# Editing a minibinder against 7,8-dihydroneopterin aldolase

The target is 7,8-dihydroneopterin aldolase from Arcticibacter.

Target sequence: MSATIKTISLEGIRFFSFHGFFPEEQILGTPFLVDVLTEMNSKDDDSDDLNLTVNYGRLFEITEEEMKIPRKLLEKVASSILNRIKHEFPELTKISVIIKKLTLPVRGEMQNAKVMLTYTR

Starting binder sequence: GPVTPEDRARAKELRKEFVAFMLKIKALAPRFPPEDDELVEDAQRELMQAHLQIKEYPEAEEVEEARETLQKYKREIAEAEARL

Structure prediction before any mutation:
């Protein structure tokens, strides 16, 4: 049996979205970066068939739609994205959704805070 | 040093100025040409960062750093607005 694992991902997607606990974030918006990583078992069929792979465009559309729905918790945003991908692409064996928040009320320098949810079948 | 009631009051007043100015930027953003996209993005990010920072850390030093950031972007946005 083949052991090839296919990984398809979108990385560094920029969004200006209205997620956050603070009202100012919900009104004014803040910048985010999102990664979506998927795994599936590769089929032995060496065809050029889009039906046999994960559609990058559809992964992006799901992500974009959920990033437009404001949430207080980034974990909720990440779980909403993950659950939609899981439902629409049941062949996936692993899904990771990473959301990076680029603004934080901390002293000193920080690149981002990160929320990551991973589903493994 | 310890955060005083006066520190909290100054930070609160400055946060009101931040919100008012960030709302102005939001209203102006569609009018700026693409050449100003980086300025607008930097302003929105850095102003939100400074606003949130003094909400959590209202010490006098942090408030003055935030005020400097606000004045910087007030100048830069005003210059870009004048070119419209």
């Amino acid at each position: 049996m083949s052991a090839t694992i296919k990984t398809i991902s979108l990385e560094g997607i920029r969004f200006f979205s209205f997620h956050g606990f603070f009202p100012e974030e919900q009104i004014l918006g803040t910048p985010f970066l999102v990664d979506v990583l998927t795994e599936m078992n590769s089929k032995d069929d060496d065809s050029d068939d889009l039906n046999l792979t994960v559609n990058y465009g559809r992964l992006f559309e799901i992500t974009e739609e959920e990033m437009k729905i404001p949430r207080k918790l980034l974990e909720k945003v990440a779980s909403s994205i993950l659950n939609r991908i899981k439902h629409e692409f049941p062949e996936l064996t692993k899904i990771s959704v990473i959301i990076k928040k680029l603004t934080l009320p901390v002293r000193g320098e920080m690149q981002n805070a990160k929320v990551m949810l991973t589903y493994t079948r | 040093g310890p955060v005083t009631p006066e520190d909290r009051a100054r930070a609160k007043e400055l946060r009101k100025e931040f919100v008012a100015f960030m709302l102005k930027i939001k209203a102006l953003a569609p009018r700026f040409p693409p050449e100003d996209d980086e300025l607008v993005e930097d302003a929105q990010r850095e102003l939100m960062q400074a606003h949130l920072q003094i909400k959590e850390y209202p010490e006098a030093e942090e408030v003055e750093e935030a005020r400097e950031t606000l004045q910087k972007y007030k100048r830069e946005i005003a210059e870009a607005e004048a070119r419209l």

All structures here are computed, and every verdict on binding comes from a prediction, with nothing measured in the lab.

## Round 1: E59V

The binder's E59, in a loop, forms a salt bridge with the target's R107. What happens when it becomes valine?

The modelled interaction stays about the same, and the starting design remains the running best. Valine hardly reaches R107, so this bridge appears dispensable, perhaps because the binder's E62 also pairs with that arginine.

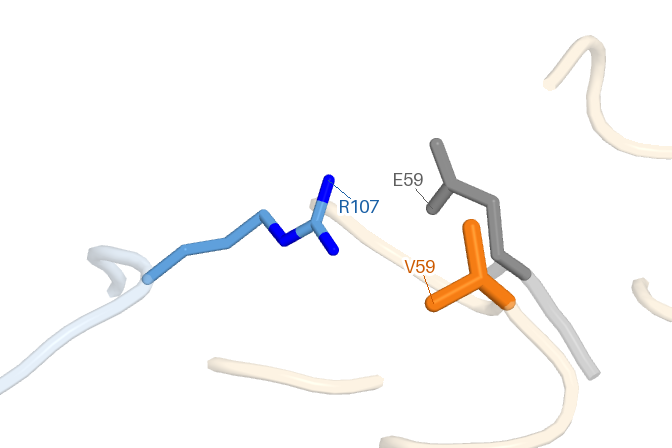
E59V beside R107, with the old side chain in gray, the new one in orange and the target's residues in blue. Here and below, any dashes link polar atoms that lie close in one sampled model; only those that persist from model to model count as bonds in the text.

## Round 2: R45H

R45, on the binder's second helix, rests against the target's P31. How does histidine compare?

It strengthens the modelled interaction, and R45H joins the running best. H45 keeps P31, adds contact with the target's L102 and T103, and hydrogen bonds to T103, while the binder's Q49 loses its packing on T103 and L104. A compact ring with polar nitrogens probably suits this partly polar patch better than a long, flexible arginine.

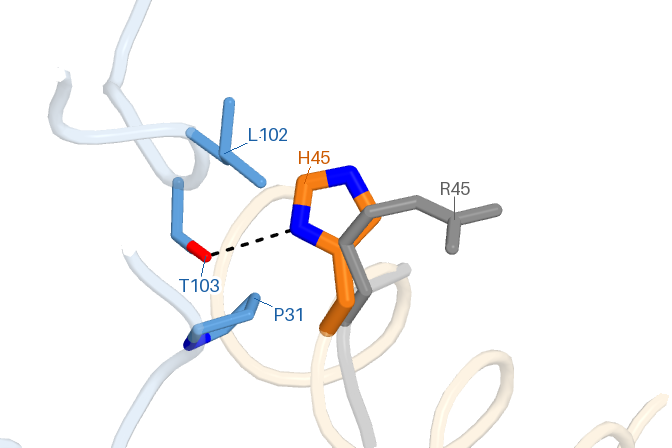
R45H with the target's P31, L102 and T103.

## Round 3: V19M

V19, on the binder's first helix, has no steady contact with the target. What does the longer methionine do?

The modelled interaction gets weaker, so valine stays. M19 reaches the target's E24 and L28, but the binder's K55 comes off the target's F22. In this setting, the new contacts may not make up for the lost one.

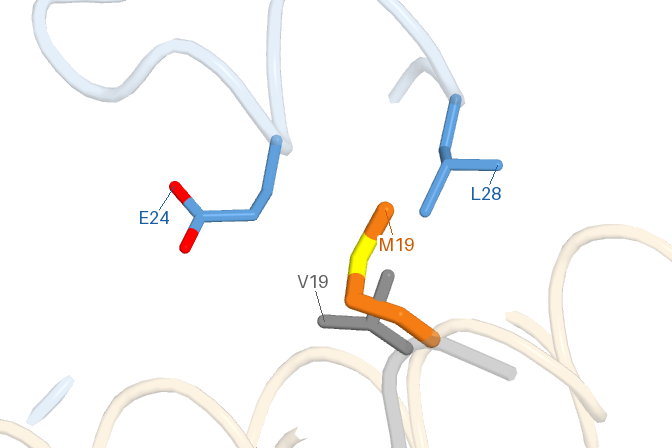
V19M with the target's E24 and L28.

## Round 4: E41F

On the second helix, the binder's E41 makes a salt bridge with the target's R14. How does phenylalanine fare there?

The modelled interaction weakens, and the edit is dropped. F41 lies against the target's R14, P31 and L102, but the bridge is gone. The binder's H45 also leaves T103 and hydrogen bonds to the backbone of L102 instead. The ring's extra packing seems a poor trade for those polar contacts.

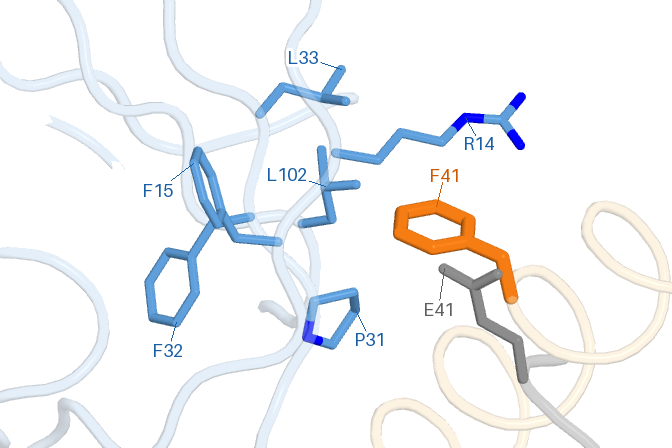
E41F among target residues including R14, P31 and L102.

## Round 5: L52A and Q53N

The binder's L52 nestles against the target's F22, E25 and P105. Its neighbor Q53 touches the target's V106 and hydrogen bonds to its backbone. What follows from shortening both?

The modelled interaction becomes far weaker, and neither edit is kept. The prediction no longer places the binder with confidence, so no new contacts can be described. Alanine probably leaves a gap where leucine sat, and asparagine may fall short of the backbone, but their effects cannot be separated.

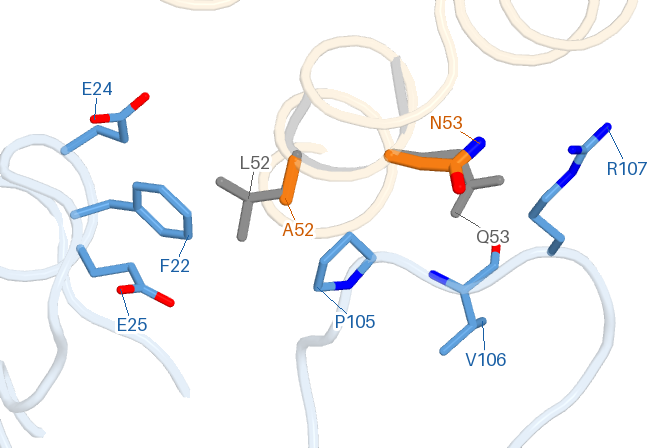
L52A and Q53N laid onto the earlier design's pose, near target residues including F22, E25, P105 and V106.

## Round 6: M22L

M22, on the binder's first helix, leans on the target's L28. Does leucine make a difference?

The modelled interaction is essentially unchanged, and the running best keeps methionine. Leucine meets L28 too, so the two hydrophobic side chains seem interchangeable here. Elsewhere, the binder's M48 loses the target's E25, and Q53 loses its hydrogen bond, at no evident cost.

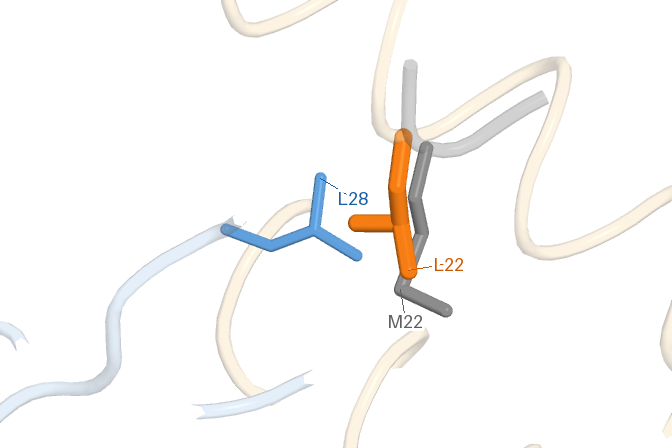
M22L beside the target's L28.

## Round 7: Q49F

In the running best, the binder's Q49 only grazes the target's L102, T103 and L104. What comes of placing phenylalanine here?

A weaker modelled interaction results, and glutamine stays. F49 does settle against L104. However, the ring cannot hydrogen bond to the loop's backbone as glutamine did in the starting design, which may matter more than the added packing.

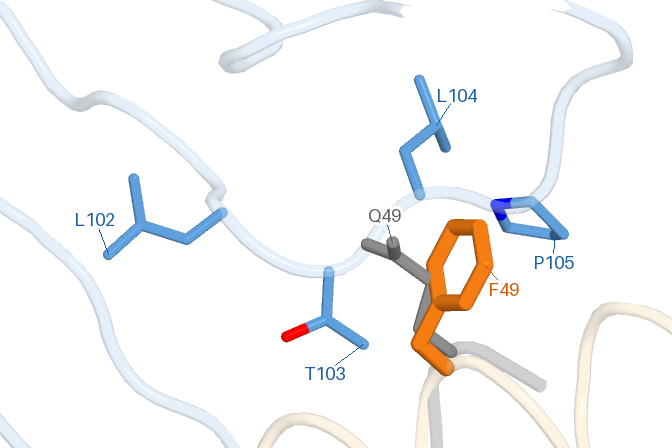
Q49F beside the target's loop from L102 to P105.

## Round 8: Q49A

What if the same Q49, with its light touch on the target's L102 to L104, shrinks to alanine?

Again the modelled interaction is weaker, and the edit is discarded. A49 just brushes T103 and L104, and the binder's Q53 loses its hydrogen bond to the target's V106. With both a larger and a smaller nonpolar residue falling behind, glutamine's polar tip probably contributes more than its sparse contacts suggest.

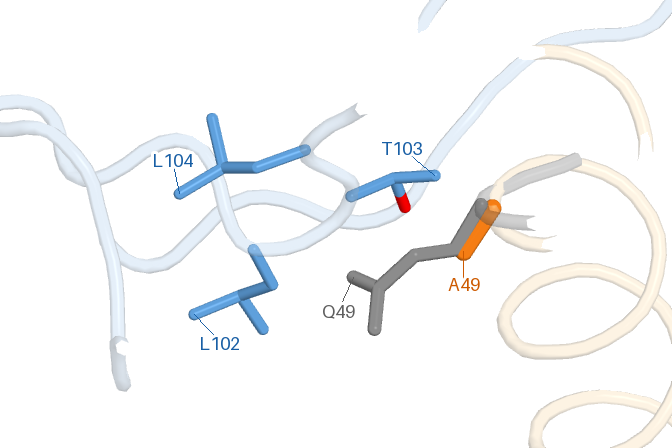
Q49A with the target's L102, T103 and L104.

## Round 9: E41Y

The binder's E41 still pairs with the target's R14. How does tyrosine, a ring with a hydroxyl, perform in its place?

It weakens the modelled interaction, so E41 remains. Y41 contacts the target's R14 and P31 and hydrogen bonds to the backbone of F32. As with phenylalanine, though, the salt bridge disappears and the binder's H45 shifts from T103 to L102. The binder's L52 also loses the target's F22. Both rings seem to disturb contacts further along the helix.

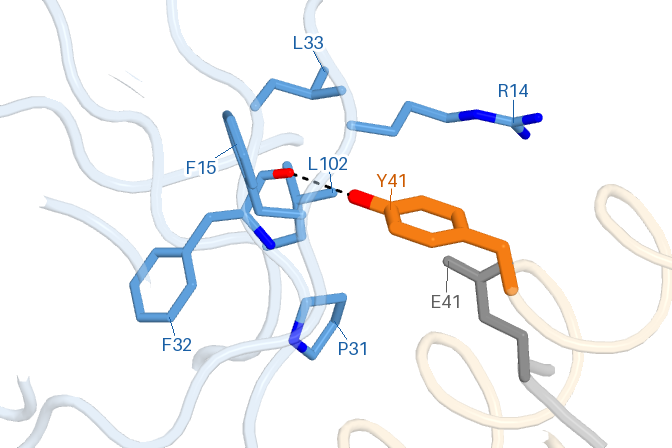
E41Y among target residues including R14, P31 and F32.

## Round 10: F18L and E56L

The binder's F18, on the first helix, makes no lasting contact with the target, while its E56, on the second, sits against the target's P105. What happens when both become leucine?

The modelled interaction gets stronger, and both edits enter the running best. L18 remains out of steady contact, and L56 rests on P105. Leucine is plausibly a better partner than charged glutamate for proline's nonpolar ring, but an indirect effect of F18L cannot be excluded.

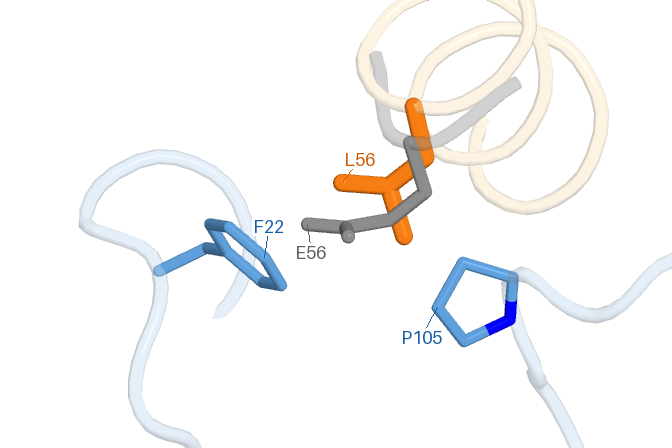
E56L with the target's F22 and P105.

## Round 11: V19M and Q53I

The binder's V19 now skims the target's E24, and its Q53 has only slight contact with the target's P105, V106 and R107. What do methionine and isoleucine do together?

They strengthen the modelled interaction and are both carried forward. M19 lies on the target's I27 and L28, I53 lies on P105, and the binder's E62 adds packing against R107. More hydrophobic contact at both loops is a likely reason. Since V19M alone weakened an earlier design, either Q53I outweighs it or methionine fits better in its new surroundings.

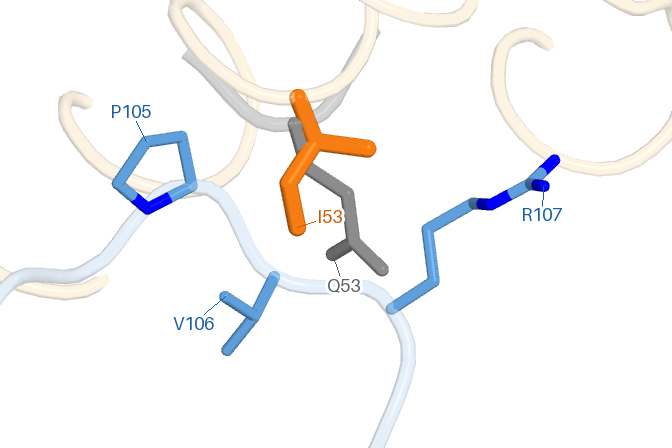
Q53I with the target's P105, V106 and R107.

## Round 12: K26L

K26, on the binder's first helix, hydrogen bonds to the backbone of the target's I27. What is the effect of leucine?

The modelled interaction grows weaker, and lysine is retained. L26 scarcely touches the target's I27 and L28. Despite those hydrophobic neighbors, the position seems to need lysine's reach and its ability to donate a hydrogen bond.

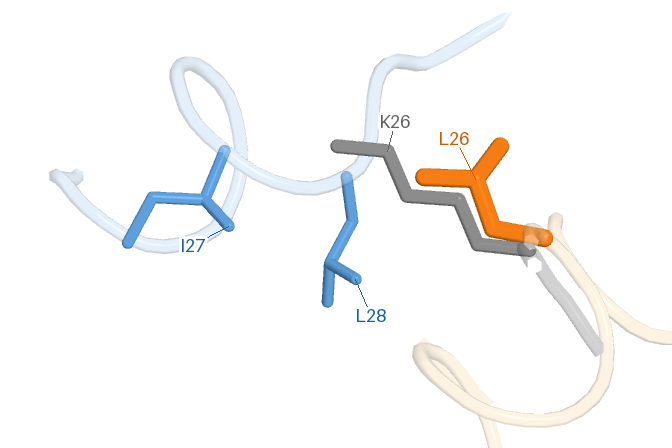
K26L with the target's I27 and L28.

## Round 13: Q44L and E62I

The binder's Q44 rests on the target's F16, and E62, on the third helix, both contacts the target's R107 and forms a salt bridge with it. How do leucine at 44 and isoleucine at 62 compare?

The pair gives a weaker modelled interaction and is set aside. L44 still meets F16 and I62 still meets R107, but without the charge pairing. Losing that bridge is a plausible cause, although Q44L may share responsibility.

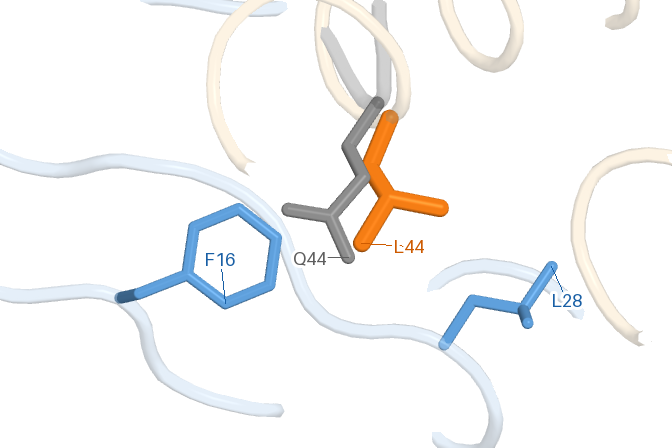
Q44L with the target's F16 and L28.

## Round 14: E41D and H51R

The binder's E41 bridges to the target's R14, and its H51 lies against the target's E24. What happens with aspartate at 41 and arginine at 51?

The modelled interaction is much weaker, and the running best stands. R51 gains a salt bridge with E24, but the shorter D41 hardly reaches R14. The binder's Q44 and H45 also lose the target's F16 and P31, respectively. That end of the helix may have loosened, though neither edit is tested alone.

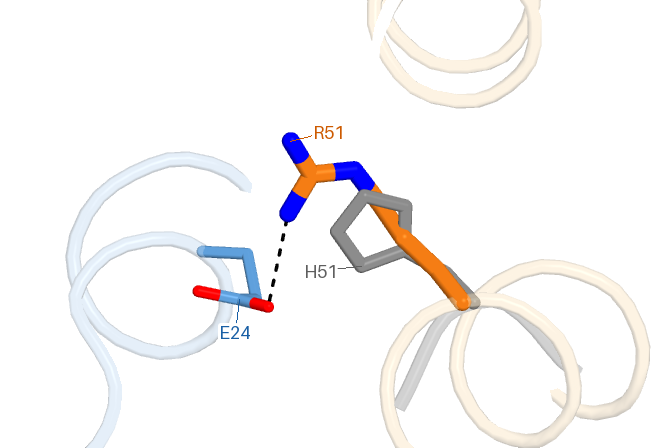
H51R beside the target's E24.

## Round 15: L52M and E62P

The binder's L52 contacts the target's F22 and E25, while its E62 packs and pairs with the target's R107. Where do methionine at 52 and proline at 62 lead?

They lead to a far weaker modelled interaction, and both are rejected. M52 moves over to the target's L104 and P105. P62 touches R107, but the bridges from binder positions 59 and 62 vanish, while E61 forms one instead. Leaving F22 could be costly, and proline could distort the third helix, so the cause may lie with either edit.

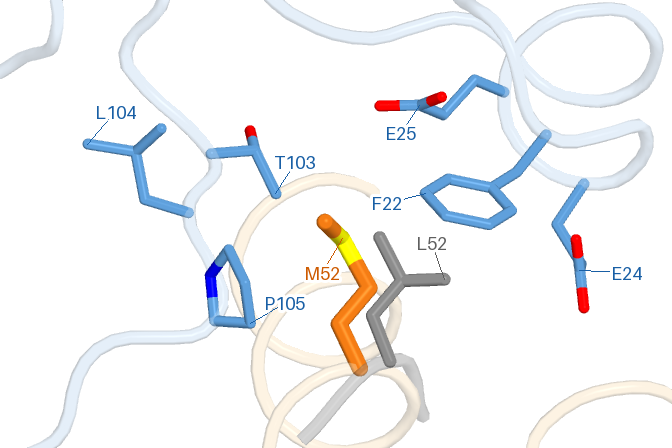
L52M among target residues including F22, E25, L104 and P105.

## Round 16: M22Q

The binder's M22 still leans on the target's L28. How does glutamine, similar in length but polar, fare?

The modelled interaction strengthens, and M22Q becomes part of the running best. Q22 keeps the L28 contact. Around it, the binder's R15 gains a salt bridge with the target's E24, M19 moves from I27 to E24, and K26 reaches the target's F18, while the binder's H45 and E62 lose some packing. The gain may come from a small resettling of the first helix.

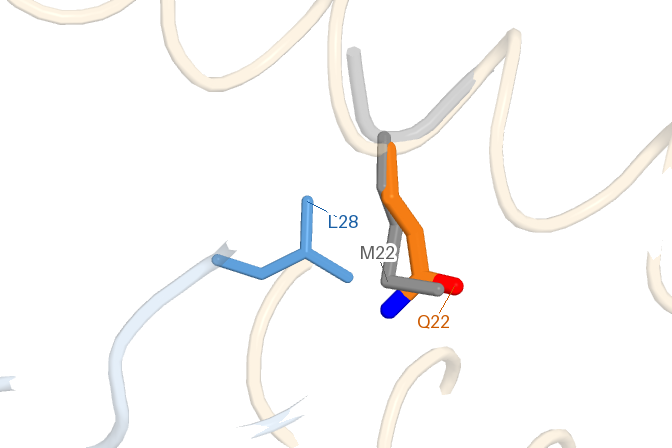
M22Q beside the target's L28.

## Round 17: Q22D

What if the binder's Q22, resting on the target's L28, becomes aspartate?

This makes the modelled interaction weaker, so glutamine stays. D22 still contacts L28, and the binder's M19 slips back from the target's E24 to I27. A short, charged side chain probably suits a spot beside leucine less well than a longer, neutral one.

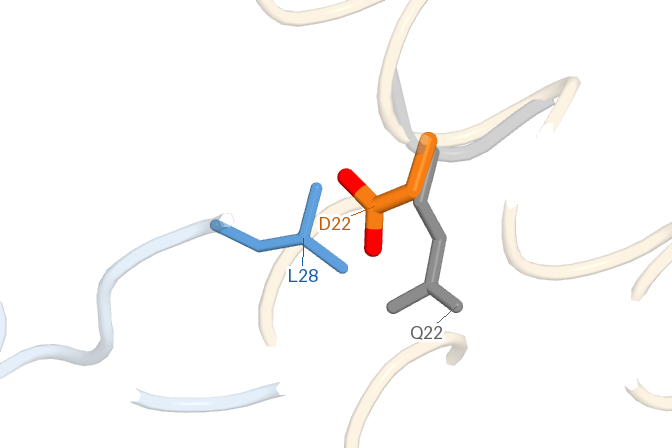
Q22D beside the target's L28.

## Round 18: M48N and L52K

The binder's M48 touches the target's E24, E25, L28, T30 and T103, and its L52 touches the target's F22, E24, E25 and P105. What happens when they become asparagine and lysine?

The modelled interaction weakens sharply, and neither edit is adopted. The binder's placement becomes too uncertain to read contacts from. Putting polar and charged groups here probably disrupts the hydrophobic center of the interface, though each edit's share is unknown.

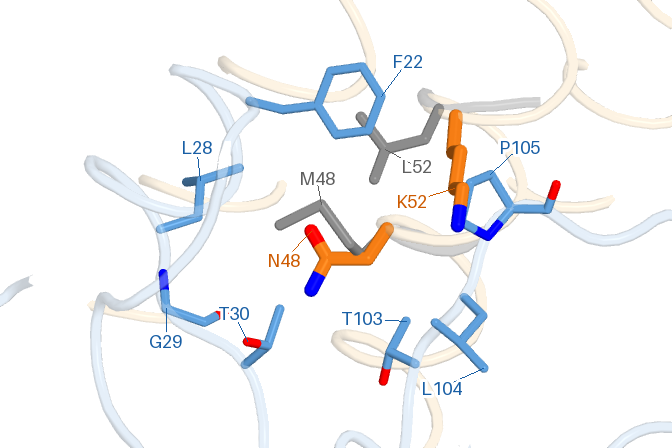
M48N and L52K laid onto the earlier design's pose, near target residues including F22, L28, T30 and P105.

## The final design

The best design overall comes from round 16 and carries F18L, V19M, M22Q, R45H, Q53I and E56L. Its modelled interaction is far stronger than the starting design's, and its interface is predicted with confidence.

Final binder sequence: GPVTPEDRARAKELRKELMAFQLKIKALAPRFPPEDDELVEDAQHELMQAHLIIKLYPEAEEVEEARETLQKYKREIAEAEARL

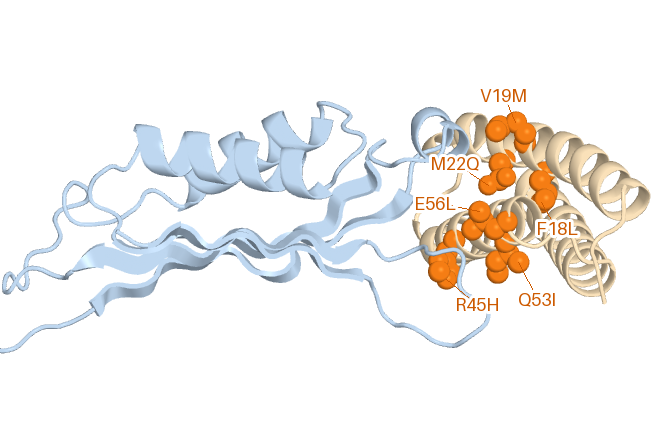
The final complex, with the target in pale blue, the binder in pale orange and the side chains that differ from the start as orange spheres.

## What this target wants from a binder

The predictions favor a hydrophobic center on the binder's second helix. M48 spans the target's E24, E25, L28, T30 and T103, and L52 sits between F22 and P105. Every variant that changes L52 is predicted to bind far more weakly, although each includes a second edit. The binder's I53 and L56 extend the nonpolar cover over P105, and both come from favorable pairs of edits.

Around that center, the predictions favor polar side chains of the right reach: histidine at 45 for the target's T103, glutamine at 49 for the backbone of L104, and lysine at 26 for the backbone of I27. Beside the target's L28, glutamine does best among the residues tried at binder position 22, while the value of methionine at 19 is less clear.

At the edges, the final model pairs the binder's R15 and K55 with the target's E24, and its E59 and E62 with R107, though E59 appears replaceable. Glutamate at 41, which bridges to the target's R14 in earlier designs, outperforms every variant that replaces it.

The predictions argue against aromatic rings at binder positions 41 and 49, alanine at 49, leucine at 26 and aspartate at 22. With less certainty, they also discourage shrinking the central side chains or making them polar, and removing the charge at 62. An added contact is often not enough to strengthen the modelled interaction when it displaces an existing one.